# Fitting a nanobody to a tail assembly chaperone

The starting design was a 118-residue nanobody set against a largely helical face of its target, a tail assembly chaperone E/41/14-like protein from Enterobacterales. Every structure and binding outcome here was predicted by computation, and none came from an assay.

Target sequence: MSEQNENIVILEEPIKRGDTLITQIEIIKPNAGHLRGIGLAALANADVDALTVILPRITVPNLTTQDCKSLHLPDLIAMAGKVIGFLSPKSEQ

Starting binder: QVQLQESGGGLVQAGGSLRLSCAASAALSSLPITGWYRQAPGKERAAAAAAFSGGALLAADSVKGRFTISRDNAKNTVYLQMNSLKPEDTAVYYCAAYRFLGGPTTYWGQGTQVTVSS

The two are predicted to dock like this:
Amino acid sequence: MSEQNENIVILEEPIKRGDTLITQIEIIKPNAGHLRGIGLAALANADVDALTVILPRITVPNLTTQDCKSLHLPDLIAMAGKVIGFLSPKSEQ
Amino acid sequence: QVQLQESGGGLVQAGGSLRLSCAASAALSSLPITGWYRQAPGKERAAAAAAFSGGALLAADSVKGRFTISRDNAKNTVYLQMNSLKPEDTAVYYCAAYRFLGGPTTYWGQGTQVTVSS
Repeated sequence: MSEQNENIVILEEPIKRGDTLITQIEIIKPNAGHLRGIGLAALANADVDALTVILPRITVPNLTTQDCKSLHLPDLIAMAGKVIGFLSPKSEQ
Repeated sequence: QVQLQESGGGLVQAGGSLRLSCAASAALSSLPITGWYRQAPGKERAAAAAAFSGGALLAADSVKGRFTISRDNAKNTVYLQMNSLKPEDTAVYYCAAYRFLGGPTTYWGQGTQVTVSS
């Protein structure tokens, strides 16, 4: 039974990478290394600077800092939700 | 449970301005992202603007420079100032709030109609 990849964001505005078009991004659960140098309170408050630092570390394919700064608003909101969700207790049915 | 109540919609001529308000039943400090979405007839709901509690205030490219989102934490109210309105801005505007404590939850208002006449 595959429930996986609820942590995928489908981009409303695909990102071009040379000849490749990135249309979706998986956001993996951060570990302590990914969180190094990042304030947890800043992430919990959806601080955009903090998001721009962590997203390159936890996205598949990896986003660059410039990619993060250029995200369209709906894509940024979706990614923020996934990141902050990992910092919260489990979603409840 | 967060309740959101929009107000301020209406009919306006092109080039005009409107200010939408969204009163929240929870402290805005507990809502990391609050925003405005809009749905034009026959189209999908799309984000127009968002306020991030870390301080960022962002607008979609289609309205950048014309729409400004702001928050008043003392009144638990989010505003959307809409200037230089165009007929294309005609839509139902929804306030949204994102709460991530205990898992991600999105709360929506009932929507307020904005109609921009030429």

Numbering runs sequentially along each chain, without an antibody scheme. The binder's second binding loop, CDR2, laid Phe52 against the target's Ala46, Val48, Leu73 and Leu76, while its Ser53 and Gly54 hydrogen-bonded to the backbone of target Asn45. From CDR1, Pro32 met target Asn45, and Ile33 met target Ala46 and Ile77. From CDR3, Tyr98 rested on target Ile77, and Phe100 on target Gly81 and Ile84.

## CDR2 and CDR3 against the helices

Trial 1 put glycine in place of the binder's Ser53, glutamine in place of Leu58, leucine in place of Tyr98 and serine in place of Arg99. This variant was predicted to engage the target far more strongly than the start did, and it became the incumbent, the design on which further changes were made.

Ser53 had bonded to target Asn45, whereas Gly53 made backbone hydrogen bonds with both Asn45 and Ala46. Position 58 switched from target Leu73 to Leu76, Leu98 only grazed Ile77, and position 99 still had no steady partner. Elsewhere, binder Phe52 reached target Ile77 and binder Asp61 bonded to target His72, while binder Ala47 lost target Pro74 and Gly54 lost its bond to Asn45. Glycine's flexibility may have let the loop settle, but no single change could be credited.

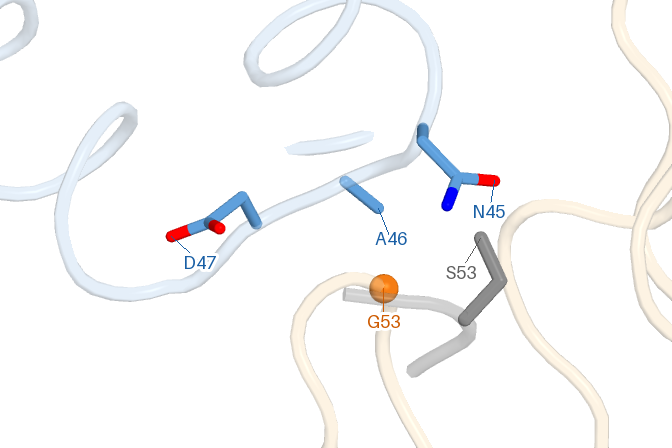
Glycine (orange) in place of binder Ser53 (gray), with target Asn45, Ala46 and Asp47 in blue. Throughout, dashed lines are the polar contacts of just the one model drawn; the text follows the consensus of the predictions, so the two can differ.

Trial 2 put tyrosine in place of binder Phe100. Basically, predicted binding went nowhere, and phenylalanine stayed. Tyrosine kept the contact with target Ile84 but lost Gly81 and a backbone hydrogen bond to Ser88, which suggested some tolerance in how this ring sat.

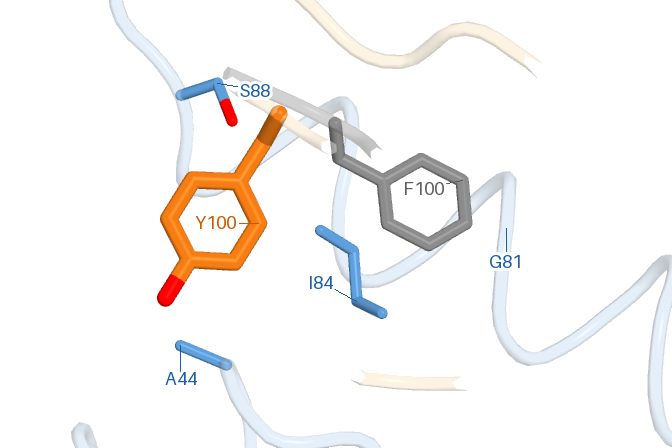
Tyrosine in place of binder Phe100, with target Ala44, Gly81, Ile84 and Ser88.

For trial 3, tryptophan in place of binder Phe52, the computed verdict was a badly impaired binder. Phenylalanine had nestled among the target's Ala46, Val48, Leu73, Leu76 and Ile77, but the variant could not be placed reliably. Tryptophan is also hydrophobic, so its larger ring system was probably the wrong shape for the space.

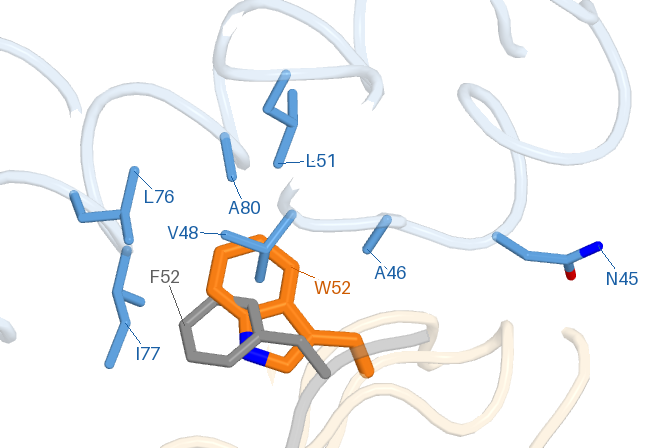
Tryptophan in place of binder Phe52, with target residues including Ala46, Val48, Leu76 and Ile77.

Trial 4 tested proline in place of binder Gly53. Taken on its own, this appeared to disfavor predicted binding heavily. Glycine had bonded to the backbone of target Asn45 and Ala46, and with proline no dependable arrangement emerged. Proline restricts the backbone and lacks an amide hydrogen, either of which could have spoiled that pairing.

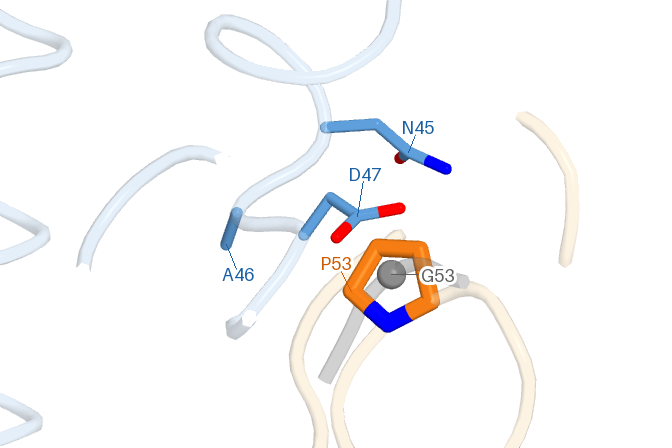
Proline in place of binder Gly53, laid onto the earlier design's pose, with target Asn45, Ala46 and Asp47.

Trial 5 put valine in place of binder Gln58. In the modelled complex, this variant bound more favorably than the incumbent and replaced it. Glutamine had leaned on target Leu76, while valine returned to Leu73, the original leucine's partner. A compact nonpolar side chain plausibly suited these leucines better than a polar amide did.

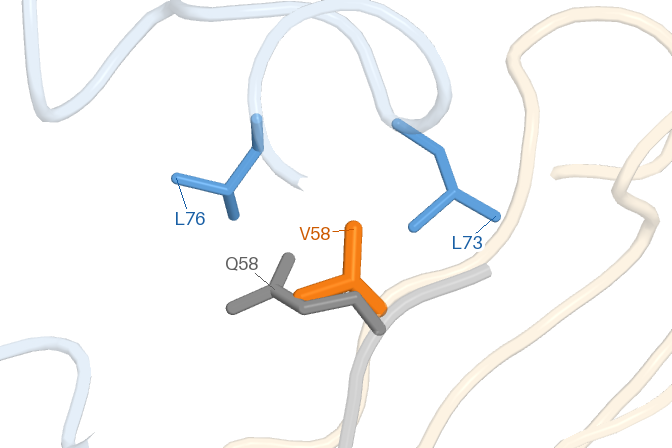
Valine in place of binder Gln58, with target Leu73 and Leu76.

## The loops around target Asn45

With arginine in place of Pro32, the binder of trial 6 was predicted to engage the target far less strongly than the incumbent did. Proline had rested against target Asn45, and the variant found no convincing position. Lost loop rigidity or the arrival of a long, charged side chain could have been responsible.

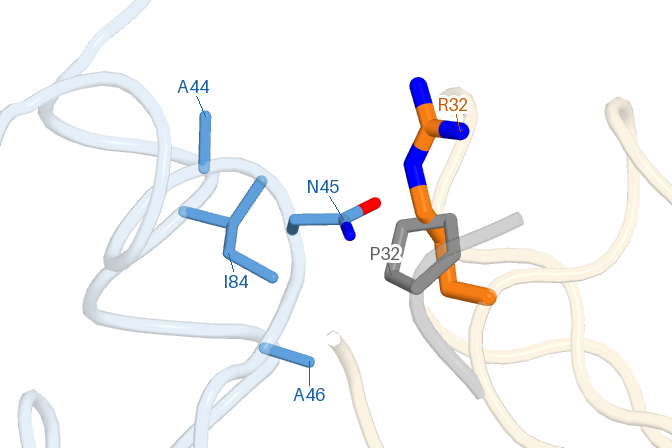
Arginine in place of binder Pro32, with target Ala44, Asn45, Ala46 and Ile84.

Trial 7 combined leucine in place of binder Ser29, histidine in place of Gly53, glutamine in place of Ala59 and histidine in place of Leu101. Together they pushed predicted binding sharply downward.

His53 pressed against target Asn45 and kept that backbone bond, but lost the one to Ala46. Position 29 gave up its faint touch on Asn45, and position 59 still only skimmed target Leu73. There were gains too: His101 contacted and hydrogen-bonded to target Ser88, and binder Pro32 reached target Ile84. Bulk at position 53 may have outweighed these, though the trial did not isolate it.

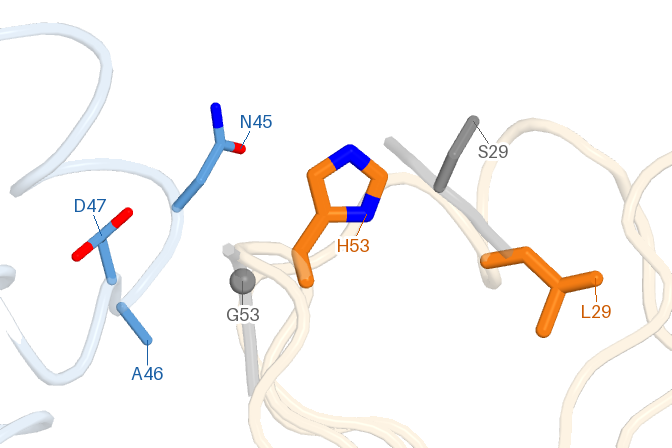
Histidine in place of binder Gly53 and leucine in place of Ser29, with target Asn45, Ala46 and Asp47.

For trial 8, phenylalanine in place of binder Leu31, the predicted verdict was an improved binder, which became the incumbent. Both side chains merely brushed target Asn45, so the contacts did not explain the gain.

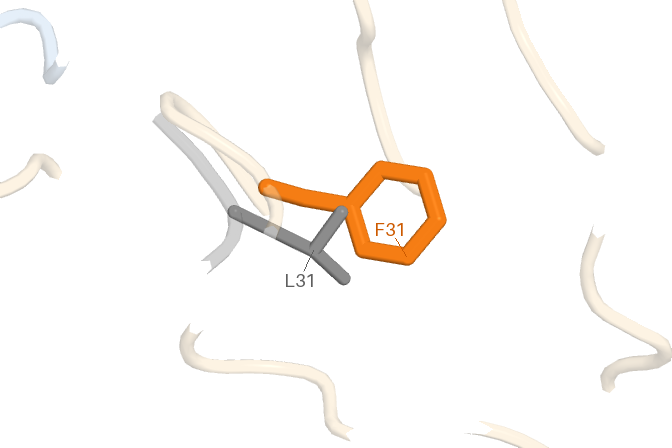
Phenylalanine in place of binder Leu31, with no target residue close enough to draw.

Trial 9 put valine in place of binder Phe52, tyrosine in place of Gly53, tryptophan in place of Ala56 and threonine in place of Phe100. Taken as a set, these appeared to disfavor modelled binding severely, leaving no trustworthy pose. The rings that had covered the target's hydrophobic patch and Ile84 were gone, while large rings replaced small residues beside its Asn45 and Val48. Gaps, crowding or both could have done the damage.

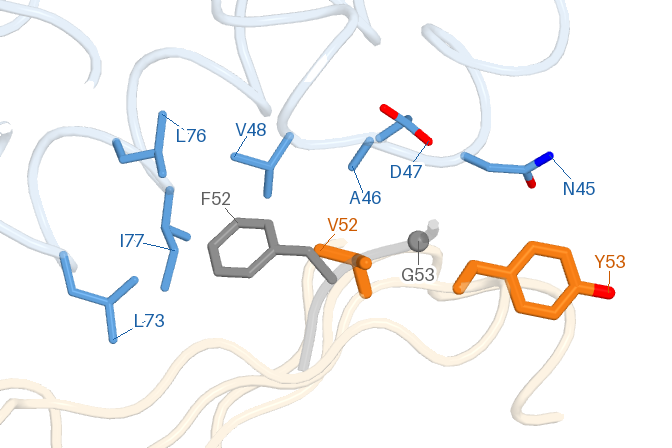
Valine in place of binder Phe52 and tyrosine in place of Gly53, with target residues including Asn45, Val48, Leu73 and Ile77.

Trial 10 tried tryptophan in place of binder Gly54. In the computed complex, it bound far less favorably than the incumbent. Glycine had lightly touched target Asn45 and Asp47, and tryptophan made fuller contact with Asn45. The loss despite that contact hinted that the turn needed glycine's small size or unusual backbone angles.

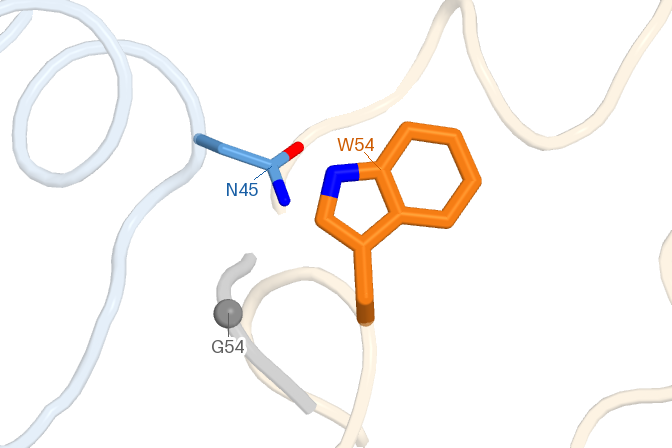
Tryptophan in place of binder Gly54 beside target Asn45, with the old binder laid onto the new pose.

Trial 11, with glycine in place of binder Ser29, was predicted to engage the target about as strongly as the incumbent did. Either residue only grazed target Asn45, so the serine hydroxyl seemed to contribute little. The change was not kept.

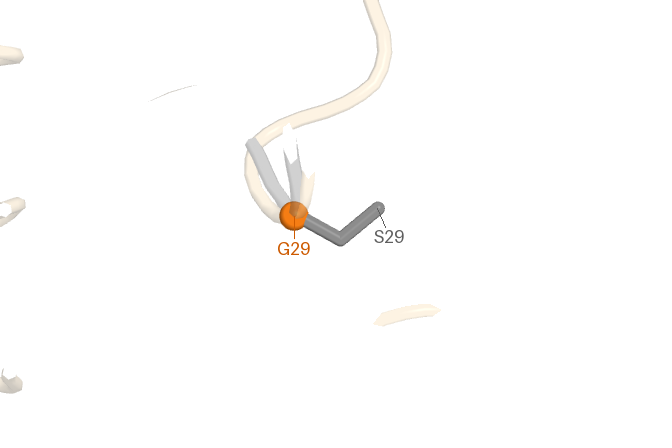
Glycine in place of binder Ser29, with no target residue near enough to show.

## The CDR3 glycines and the patch around target Ile77

Trial 12 put lysine in place of binder Gly102. Predicted binding basically did not move, and the incumbent stood. Glycine had skimmed target Ser88 and Lys90, while lysine held no lasting contact, suggesting that those light touches were dispensable.

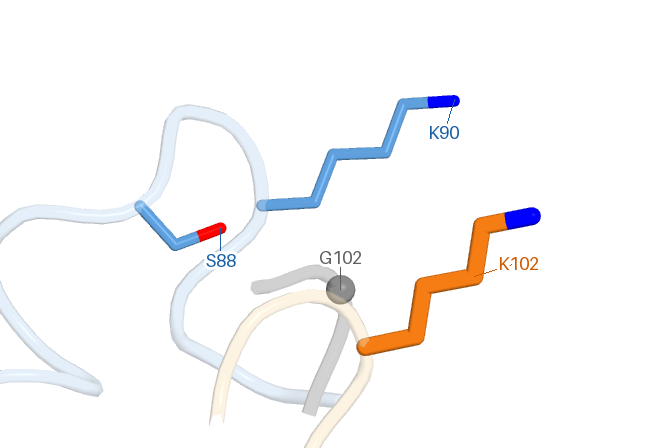
Lysine in place of binder Gly102, with target Ser88 and Lys90.

For trial 13, leucine in place of binder Ile33, the computed verdict was a much poorer binder. Leucine kept target Ile77 but lost Ala46, and binder Ala50 came away from target Leu73. Binder Gly53 regained its backbone bond to Ala46, which the incumbent by then lacked, but this did not compensate. Isoleucine and leucine are the same size and branch at different carbons, so the fit probably depended on shape.

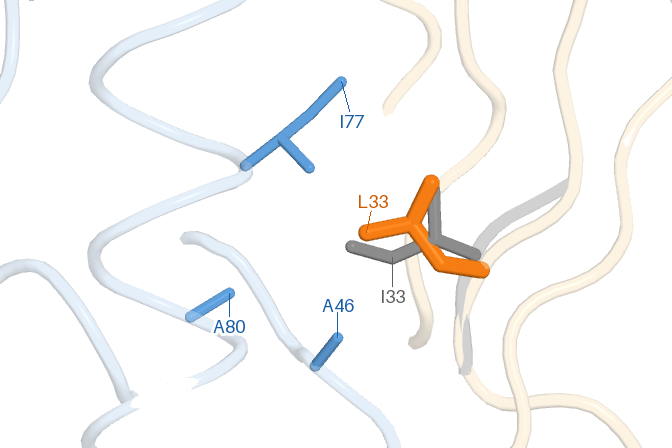
Leucine in place of binder Ile33, with target Ala46, Ile77 and Ala80.

Trial 14 introduced threonine in place of binder Gly103. On its own, this appeared neutral for predicted binding, and it was not carried forward. Neither residue made sustained contact with the target.

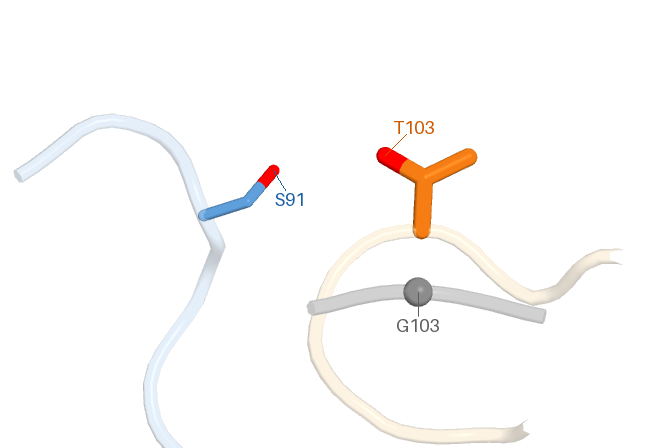
Threonine in place of binder Gly103, with target Ser91.

Trial 15 put arginine in place of the same Gly103. In the modelled complex, it bound about as favorably as the incumbent, which remained. Even this long, charged side chain found no stable partner, consistent with a position outside the interface.

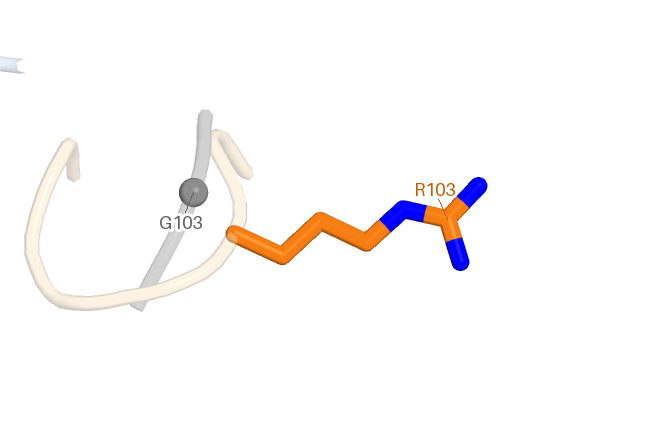
Arginine in place of binder Gly103, with no target residue within drawing distance.

Trial 16 brought arginine in place of binder Ile33, tyrosine in place of Phe52, leucine in place of Gly53 and serine in place of Gly54. The variant was predicted to engage the target far less strongly than the incumbent did, and its placement was uncertain. Polar groups replaced hydrophobic contacts with target Ala46 and Ile77, and the turn beside Asn45 lost both glycines. Any of these changes might have contributed.

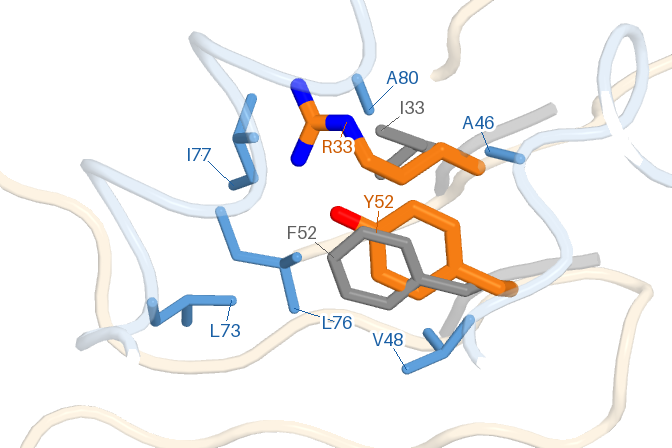
Tyrosine in place of binder Phe52 and arginine in place of Ile33, laid onto the earlier design's pose, with target residues including Ala46, Val48, Leu73 and Ile77.

## The interface as a whole

The best design came from trial 8 and was predicted to bind far better than the start. It carried phenylalanine in place of Leu31, glycine in place of Ser53, valine in place of Leu58, leucine in place of Tyr98 and serine in place of Arg99, and its interface was modelled with confidence.

Final binder: QVQLQESGGGLVQAGGSLRLSCAASAALSSFPITGWYRQAPGKERAAAAAAFGGGALVAADSVKGRFTISRDNAKNTVYLQMNSLKPEDTAVYYCAALSFLGGPTTYWGQGTQVTVSS

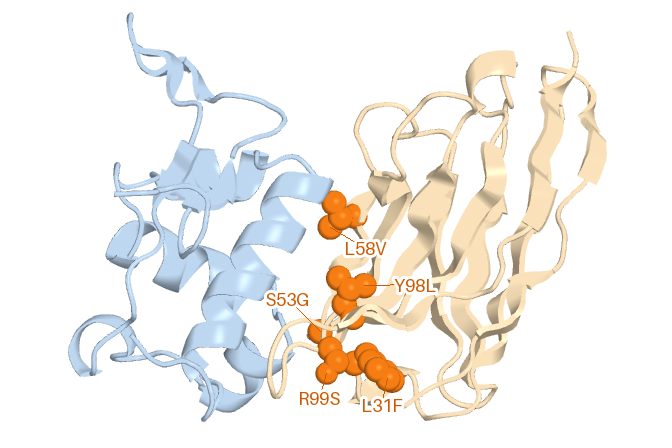
The whole final complex, with the target pale blue, the binder pale orange and side chains that differ from the start as orange spheres.

The predictions favored a closely fitted hydrophobic center, with binder Phe52 among target Ala46, Val48, Leu73, Leu76 and Ile77, and the beta-branched Ile33 beside it. Small nonpolar binder residues surrounded them: Ala56 on target Val48, and Ala47, Ala50 and Val58 on target Leu73. Next to target Asn45, the favored binder had a rigid Pro32 and glycines at 53 and 54. At the edges, its Asp61 hydrogen-bonded to target His72, and either phenylalanine or tyrosine at 100 covered target Ile84. Phenylalanine at 31 helped for no evident reason.

The predictions argued against enlarging binder Phe52, reshaping Ile33, putting arginine at 32, or stiffening or crowding the glycine turn. Binder positions 29, 102 and 103 tolerated the single changes tried, but offered no predicted gain.